# What a Small Helical Binder Needs to Grip an Autophagy-Related Plant Protein

Our target today is an autophagy-related protein from flowering plants (Mesangiospermae), possibly just one domain of it. Autophagy is the process by which cells enclose and recycle their own material.

Target sequence: MFFCEWLLRYLSRFCLLSKFFILISEKRQAEASRIREKYPDRIPVIVEKAERSAIPDIDKKKYLVPADLTVGQFVYVIRKRINLSAEKAIFMFVNNTLPPTASMMSTIYEAHRDEDGYLYMMYNGENTFGSSYDDMLVD

The site has two characters. One part is greasy: target helices present Trp6, Leu7, Leu8, Leu11, Phe14, Leu16, Leu17, Phe20, Phe21 and Leu23. The other is charged. Glu48, Glu51, Asp114, Asp116 and Asp139 supply negative charge, while Lys27, Arg28 and Lys62 form a positive patch.

The binder is a 68-residue minibinder made of three helices.

Starting design: DAGIIIRGMKYLNRKNRKELIRILKEFRRRMEEIYRRGNATPENKRKVERWFRRELIKFMKKVLKEMQ

The two are predicted to dock like this:
């Protein structure tokens, strides 16, 4: 049996860490609700680089994008933000899948938004899904 | 629930995720050490758990301050 399983079972009984993450989730939910109320035609998006990816990191992770912006147009915004050379590939994932580039961000949001009200997207230089946080605990 | 902890990692930036992982691994290392020495008494377990609680509280306070 993995030691990580024992650690995770121990942590599940350790309310402090669980309450911490619930508090953070509630703060994000309140933030997203205020944004959606004030800017109802905008989509709140969080973008991060895949964990073990060599692609350049991004300095700004939170975006408020027009609802009718396409996924492809948003990928272009991210390419410019990270100064990615035109010959380099970038792949944007939502829930471990590549969304259609012609889809509107509003369509992706309605289908894949998190419970906290944000749409989470991950980018990689390779067409592979990044490692999970479970993998980080194993090592 | 361990699922809450795993899913909660998305709320931390990369630096803070690595820090939390380091704390968890150090807790694992310290617990393994007292079992390896044959010193896994309730007292020694409580000492490691108190250290772990302090480290987690320090980490959580730092993250919450950064979020302001």
């Amino acid at each position: 049996m993995f030691f990580c399983e024992w650690l995770l079972r121990y942590l599940s009984r350790f309310c402090l860490l669980s309450k911490f993450f619930i508090l953070i989730s509630e703060k994000r939910q309140a933030e997203a609700s205020r944004i959606r109320e004030k800017y109802p035609d905008r989509i709140p998006v969080i973008v991060e680089k895949a964990e073990r990816s060599a692609i350049p990191d991004i300095d700004k992770k939170k975006y408020l994008v027009p609802a009718d912006l396409t996924v492809g147009q948003f990928v272009y915004v991210i390419r410019k933000r990270i100064n990615l050379s035109a010959e380099k590939a970038i792949f944007m994932f939502v829930n471990n899948t590549l969304p259609p580039t012609a889809s509107m961000m509003s369509t992706i949001y309605e289908a894949h938004r998190d419970e906290d009200g944000y749409l989470y997207m991950m980018y990689n230089g390779e067409n592979t899904f990044g490692s999970s946080y479970d993998d980080m605990l194993v090592d | 629930d361990a699922g809450i902890i795993i899913r909660g990692m998305k709320y931390l930036n990369r630096k803070n995720r690595k820090e939390l992982i380091r704390i968890l691994k150090e807790f694992r290392r310290r617990m393994e050490e007292i079992y390896r020495r044959g010193n896994a008494t309730p007292e020694n377990k409580r000492k490691v758990e108190r250290w772990f609680r302090r480290e987690l509280i320090k980490f959580m306070k730092k993250v919450l301050k950064e979020m302001q």

Helix 1 and helix 3 lay mostly oily side chains on the greasy surface. Helix 2 adds more of these, along with arginines that face the target's acidic residues. Structures and outcomes alike are computed: each change in binding is a model's judgement of the interface, not a laboratory measurement.

Each trial is compared with the working design, the best one so far.

## 1. Trial 1: R14Q, K25R, F27L

Three mutations on helix 2 come together: R14Q, K25R and F27L. Predicted binding is about the same, so the working design stays as it is. Arg14 bridges to the target's Glu51 and Asp57 but also sits near its Lys49; Gln14 keeps only a hydrogen bond to Glu51. Arg25 forms a salt bridge with Asp139, and Leu27 still covers Leu7 and Tyr10 but leaves Trp6. Gains and losses may roughly cancel, though the set cannot tell us what each mutation does.

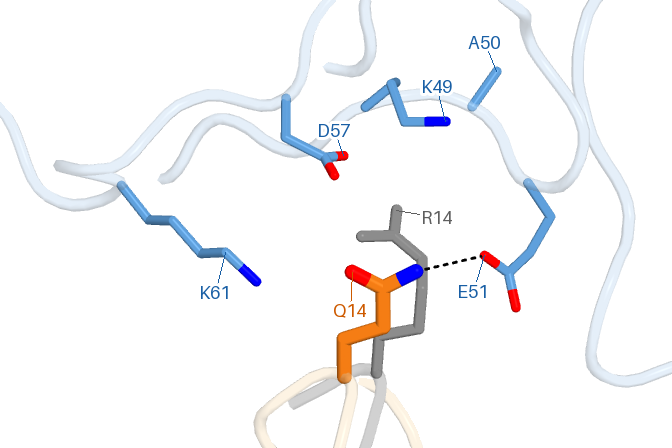
Close-up of R14Q, with the old side chain gray, the new one orange and target residues Lys49, Ala50, Glu51, Asp57 and Lys61 blue. In every panel, a dashed line is a polar contact in that particular model; some don't hold up in repeat predictions, and the text doesn't count them.

## 2. Trial 2: L12H, K25N, R28F

The mutations are L12H, in the loop after helix 1, with K25N and R28F on helix 2. This variant scores far below the working design, which is kept. In that design, Leu12 rests against the target's Phe20 and Phe21, Lys25 reaches Asp139, and Arg28 lies on Phe3. The model cannot place the variant reliably, so there are no new contacts to read. Swapping oily Leu12 for polar histidine beside two phenylalanines may contribute, but the three effects are not separated.

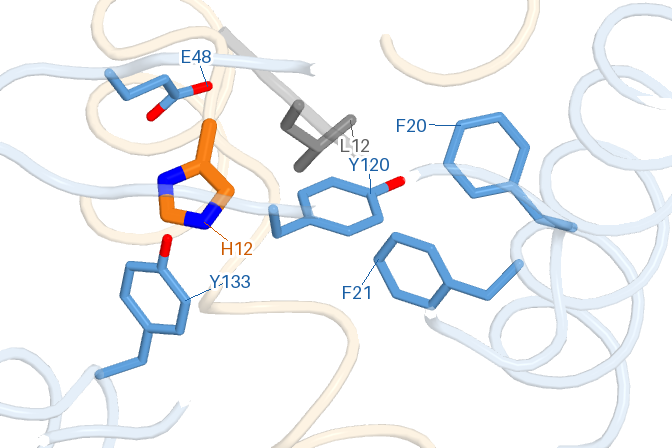
Close-up of L12H, laid onto the earlier design's pose, with target residues Phe20, Phe21, Glu48, Tyr120 and Tyr133.

## 3. Trial 3: E49S

Here a single mutation, E49S, falls on helix 3. Predicted affinity is essentially unchanged, and Glu49 remains. Glu49 lies against the target's Tyr10, whereas the shorter serine makes no lasting contact. Elsewhere, Tyr11 gains a hydrogen bond to Asp116, while Asp1 loses its backbone pairing with Ser12. The likely reading is that the Tyr10 contact contributes little in this design.

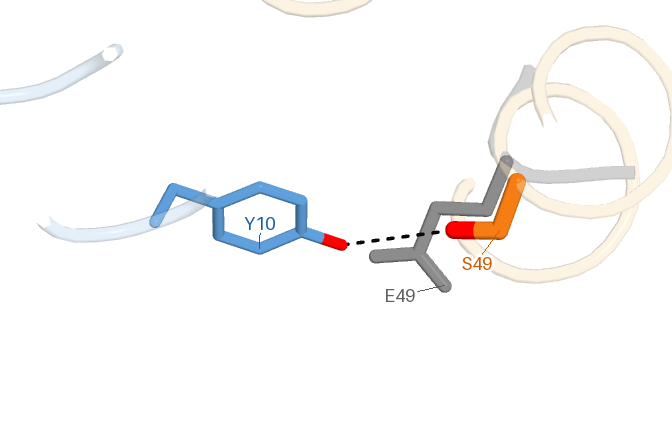
Close-up of E49S beside target residue Tyr10.

## 4. Trial 4: M60P

The mutation is M60P, in helix 3. Predicted binding is weaker, so Met60 stays. Met60 covers the target's Leu16 and Phe20; Pro60 holds on to Phe20 only. Proline also fits poorly inside a helix, because its backbone cannot donate the usual hydrogen bond, and that probably adds to the cost.

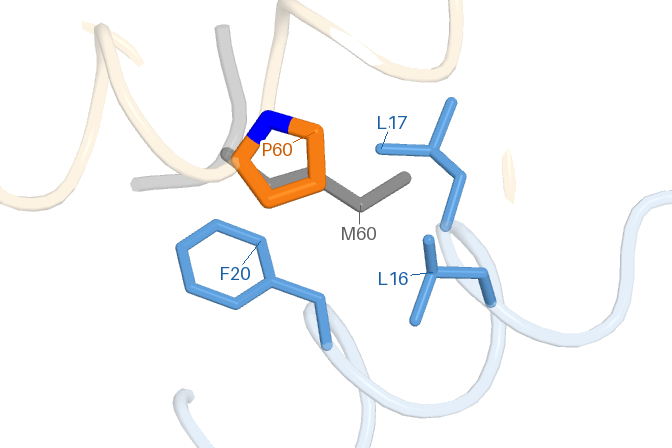
Close-up of M60P, with target residues Leu16, Leu17 and Phe20.

## 5. Trial 5: M67K

Near the end of helix 3, the mutation is M67K. It is computed to be strongly unfavorable, and the working design keeps Met67. That methionine lies over the target's Ile24 and Lys27. With lysine the model finds no dependable placement, so the new contacts are unknown. A plausible cause is charge: Lys67 would bring a positive group to a patch that already holds Lys27, Arg28 and Lys62.

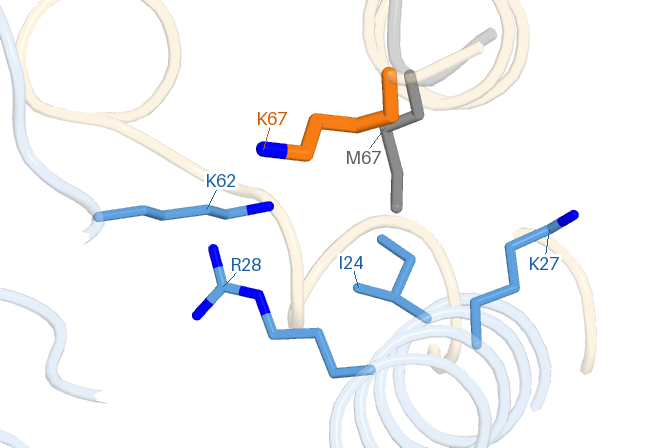
Close-up of M67K, laid onto the earlier design's pose, with target residues Ile24, Lys27, Arg28 and Lys62.

## 6. Trial 6: G8S

On helix 1, the mutation is G8S. The variant scores level with the working design, and Gly8 is retained. Glycine has scarcely any contact with the target's Phe21, while Ser8 rests against it. At the same time, Ile4 loses its contact with Ser18. The small gain and small loss may offset each other.

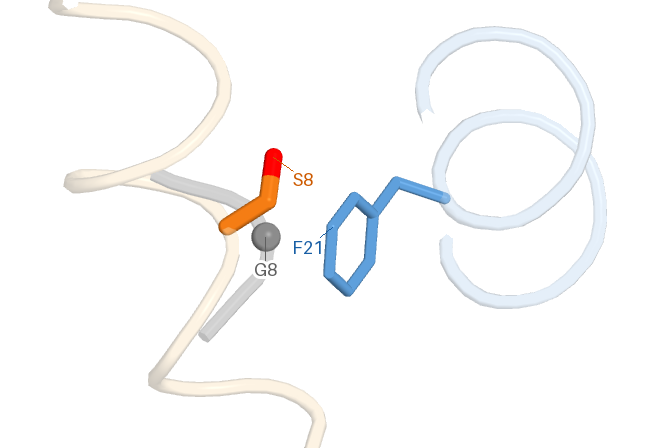
Close-up of G8S beside target residue Phe21.

## 7. Trial 7: A2I, I21A, E32R

This trial joins A2I on helix 1 with I21A and E32R on helix 2. Predicted affinity barely moves, and none of the three is carried forward. Ile2 stays on the target's Leu8, as Ala2 does. Ala21 keeps Leu137 but gives up Met136, and Arg32 trades a contact with Phe3 for a salt bridge with Asp139. A new charge pair may compensate for lost oily contact, but the individual effects stay hidden.

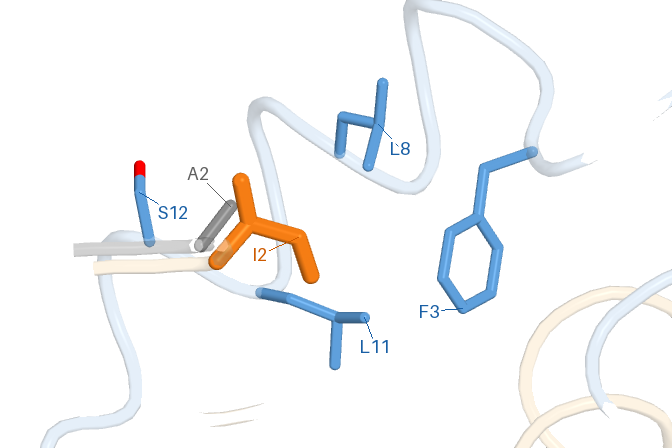
Close-up of A2I, with target residues Phe3, Leu8, Leu11 and Ser12.

## 8. Trial 8: I21L

Position 21 on helix 2 now changes alone, through I21L. Predicted binding is again about the same, so Ile21 stays. Both side chains cover the target's Met136 and Leu137. Leucine and isoleucine are equally oily and alike in size, which probably explains the match.

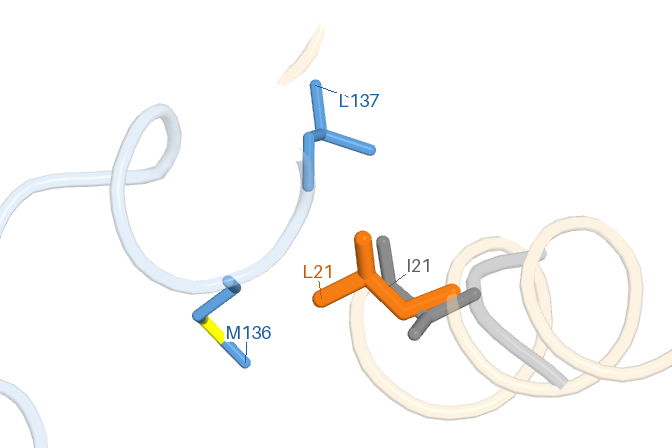
Close-up of I21L, with target residues Met136 and Leu137.

## 9. Trial 9: R17E

The mutation is R17E, on helix 2. Predicted affinity falls, and Arg17 is kept. Arg17 forms salt bridges with the target's Glu48 and Glu51 and also touches Tyr133. Glu17 holds none of these contacts. The inference is simple: a negative side chain facing two negative residues should be repelled, where a positive one is attracted.

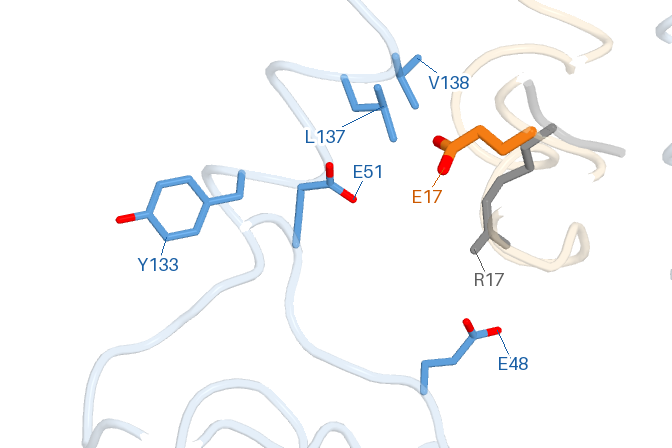
Close-up of R17E, with target residues Glu48, Glu51, Tyr133, Leu137 and Val138.

## 10. Trial 10: R14N, R28M, M67E

Three mutations arrive together: R14N and R28M on helix 2, and M67E on helix 3. Predicted binding is stronger, and all three enter the working design. Asn14 hydrogen-bonds to the backbone of the target's Lys49, and its own backbone bonds to Glu48. Met28 spreads over Phe3, Trp6 and Leu7. Glu67 forms salt bridges with Arg28 and Lys62, a natural match of negative with positive. How much each mutation contributes remains open.

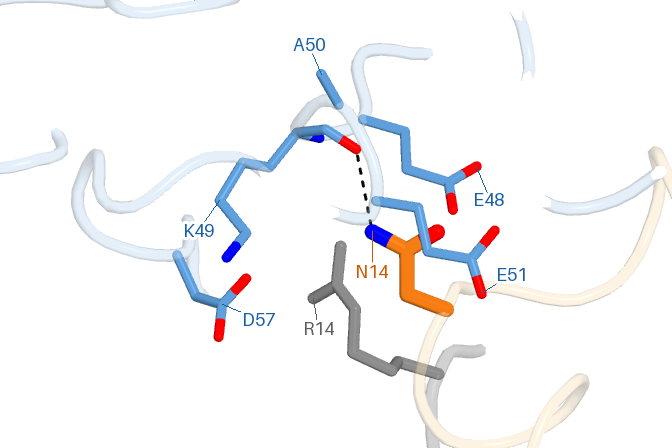
Close-up of R14N, with target residues Glu48, Lys49, Ala50, Glu51 and Asp57.

## 11. Trial 11: L24M, M60Q, E67M

The next set is L24M on helix 2, with M60Q and E67M on helix 3. Predicted binding is weaker, so the working design keeps Leu24, Met60 and Glu67. Met24 loses the target's Leu7 but keeps Leu11. Gln60 bonds to the backbone of Leu16 and still touches Phe20. Met67 lies on Ile24, without the salt bridges of Glu67. Losing that charge pairing is a reasonable suspect, not a proven cause.

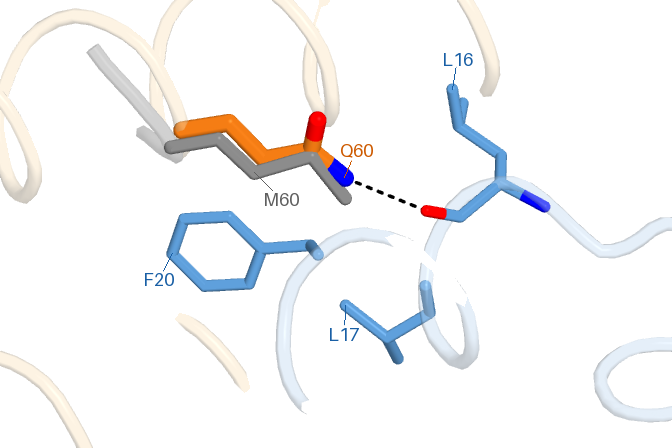
Close-up of M60Q, with target residues Leu16, Leu17 and Phe20.

## 12. Trial 12: I5V, I21V, E67N

Now come I5V on helix 1, I21V on helix 2 and E67N on helix 3. The variant scores below the working design, which is unchanged. Val5 keeps the target's Leu17 but swaps Leu11 for Phe21, and Val21 still meets Met136. Asn67 has no lasting contact where Glu67 bridges to Arg28 and Lys62. Asparagine carries no charge to hold that pair, which may matter here, though the two trimmed side chains could also play a part.

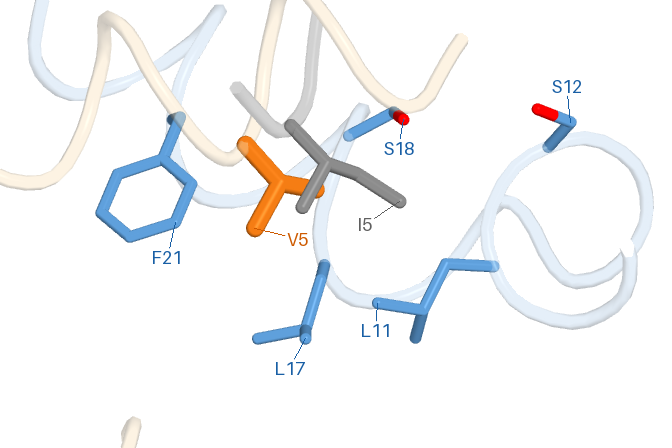
Close-up of I5V, with target residues Leu11, Ser12, Leu17, Ser18 and Phe21.

## 13. Trial 13: M60Q

M60Q returns, this time alone. Predicted affinity rises, and Gln60 joins the working design. Gln60 touches only the target's Phe20, where Met60 also reaches Leu16 and Leu17. Nearby, Phe52 gains Leu16 and Arg53 gains a hydrogen bond to Tyr10, while Arg53 and Leu56 both leave Phe14. The direct contacts at position 60 do not explain the gain; the shifts around it may.

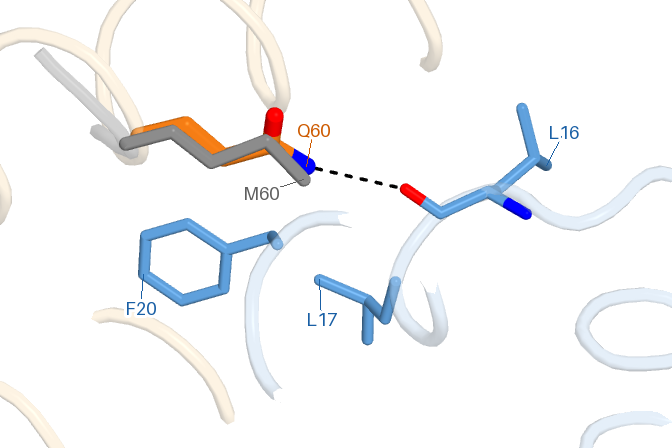
Close-up of M60Q made alone, with target residues Leu16, Leu17 and Phe20.

## 14. Trial 14: Y11K

On helix 1, the mutation is Y11K. It is computed to be favorable, and Lys11 is carried forward. Tyr11 lies against the target's Ile24, Ser25 and Arg28. Lys11 instead forms salt bridges with Asp114 and Asp116 and rests on Tyr120. Its positive charge suits this acidic corner, a likely reason for the gain, even though neighboring Lys10 gives up its own bridge to Asp114.

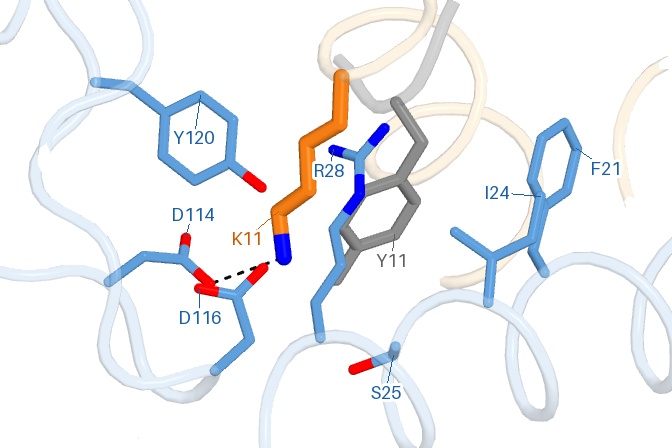
Close-up of Y11K, with target residues Phe21, Ile24, Ser25, Arg28, Asp114, Asp116 and Tyr120.

## 15. Trial 15: M9F

The mutation is M9F, on helix 1. Predicted binding shows no clear change, so Met9 stays. Met9 touches the target's Phe21, while Phe9 turns to Phe3 and Met136. One oily contact replaces another, which probably leaves the balance even.

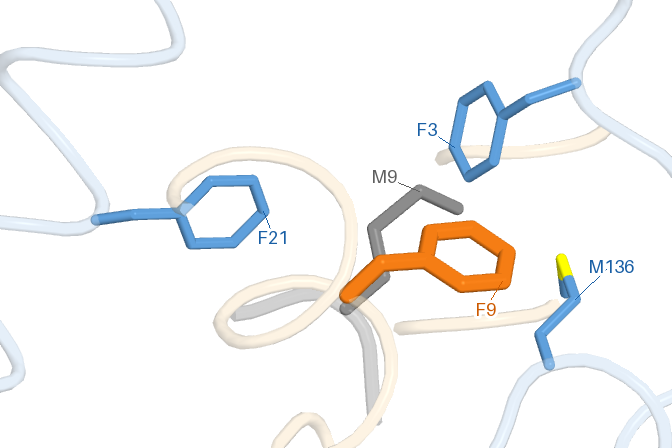
Close-up of M9F, with target residues Phe3, Phe21 and Met136.

## 16. Trial 16: M9L

The same position takes M9L. Predicted affinity again holds level, and Met9 remains. Leu9 leaves the target's Phe21 and settles on Phe3. As with phenylalanine, the side chain stays oily and finds an oily partner, so position 9 appears tolerant of such swaps.

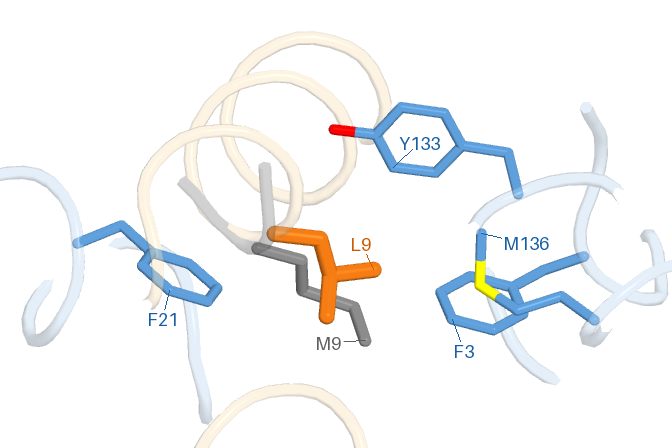
Close-up of M9L, with target residues Phe3, Phe21, Tyr133 and Met136.

## 17. Trial 17: K10M

The mutation is K10M, on helix 1. It scores on a par with the working design, and Lys10 is kept. Here Lys10 rests on the target's Tyr133 and has no salt bridge; Met10 moves to Ser132 and Met136. With no charge pair to lose, the exchange probably costs little.

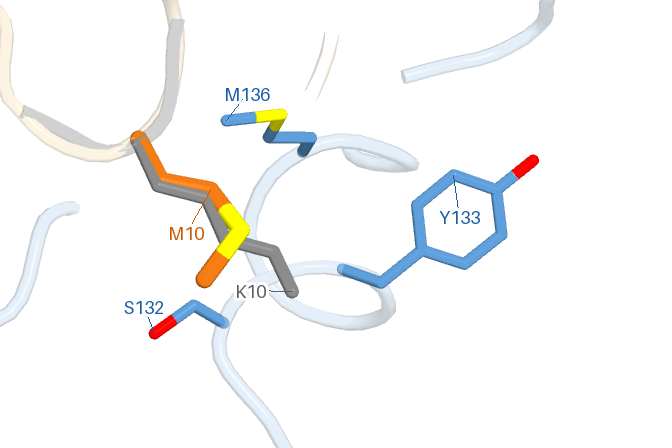
Close-up of K10M, with target residues Ser132, Tyr133 and Met136.

## The design that stands at the end

The best design is the one reached with Y11K. It carries five mutations from the start: Y11K, R14N, R28M, M60Q and M67E. Its predicted binding is far stronger than the starting design's, with a confidently modelled interface.

Final design: DAGIIIRGMKKLNNKNRKELIRILKEFMRRMEEIYRRGNATPENKRKVERWFRRELIKFQKKVLKEEQ

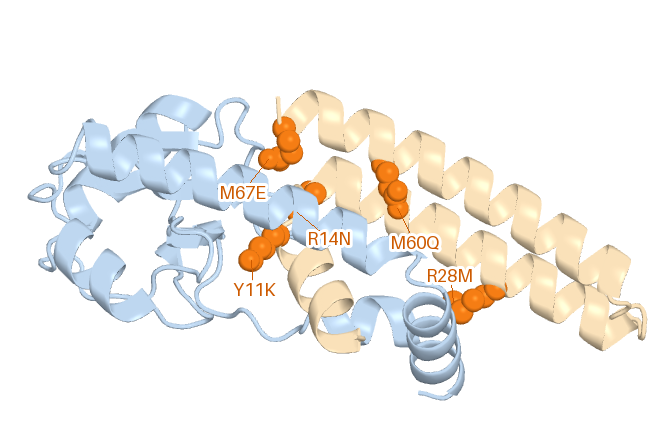
The whole final complex, with the target pale blue, the binder pale orange and the side chains that differ from the start shown as orange spheres.

## What this target wants from a binder

The predictions favor matching each part of the site in kind. Against the greasy helices, oily side chains carry the contact: Ile5, Leu24, Phe27, Phe52, Leu56, Phe59, Val63 and Leu64. Most of these were never tested alone, so their importance is inferred from where they sit. Positions 9 and 21 accept a change of oily shape when tested singly.

Charge needs more care. Position 17 favors arginine near Glu48 and Glu51, and glutamate there is predicted to weaken binding. Position 11 favors lysine, facing Asp114 and Asp116. Position 67 lies by Lys27, Arg28 and Lys62: lysine is strongly disfavored, and glutamate looks suitable, although it was only tested in company.

Position 60 favors glutamine over methionine in the later design, for reasons the contacts leave unclear, and proline is best avoided. Asn14 and Met28 belong to a favorable set, but their separate worth is unknown. Histidine at position 12 is a doubtful choice beside Phe20 and Phe21, though it too was tried only alongside other mutations.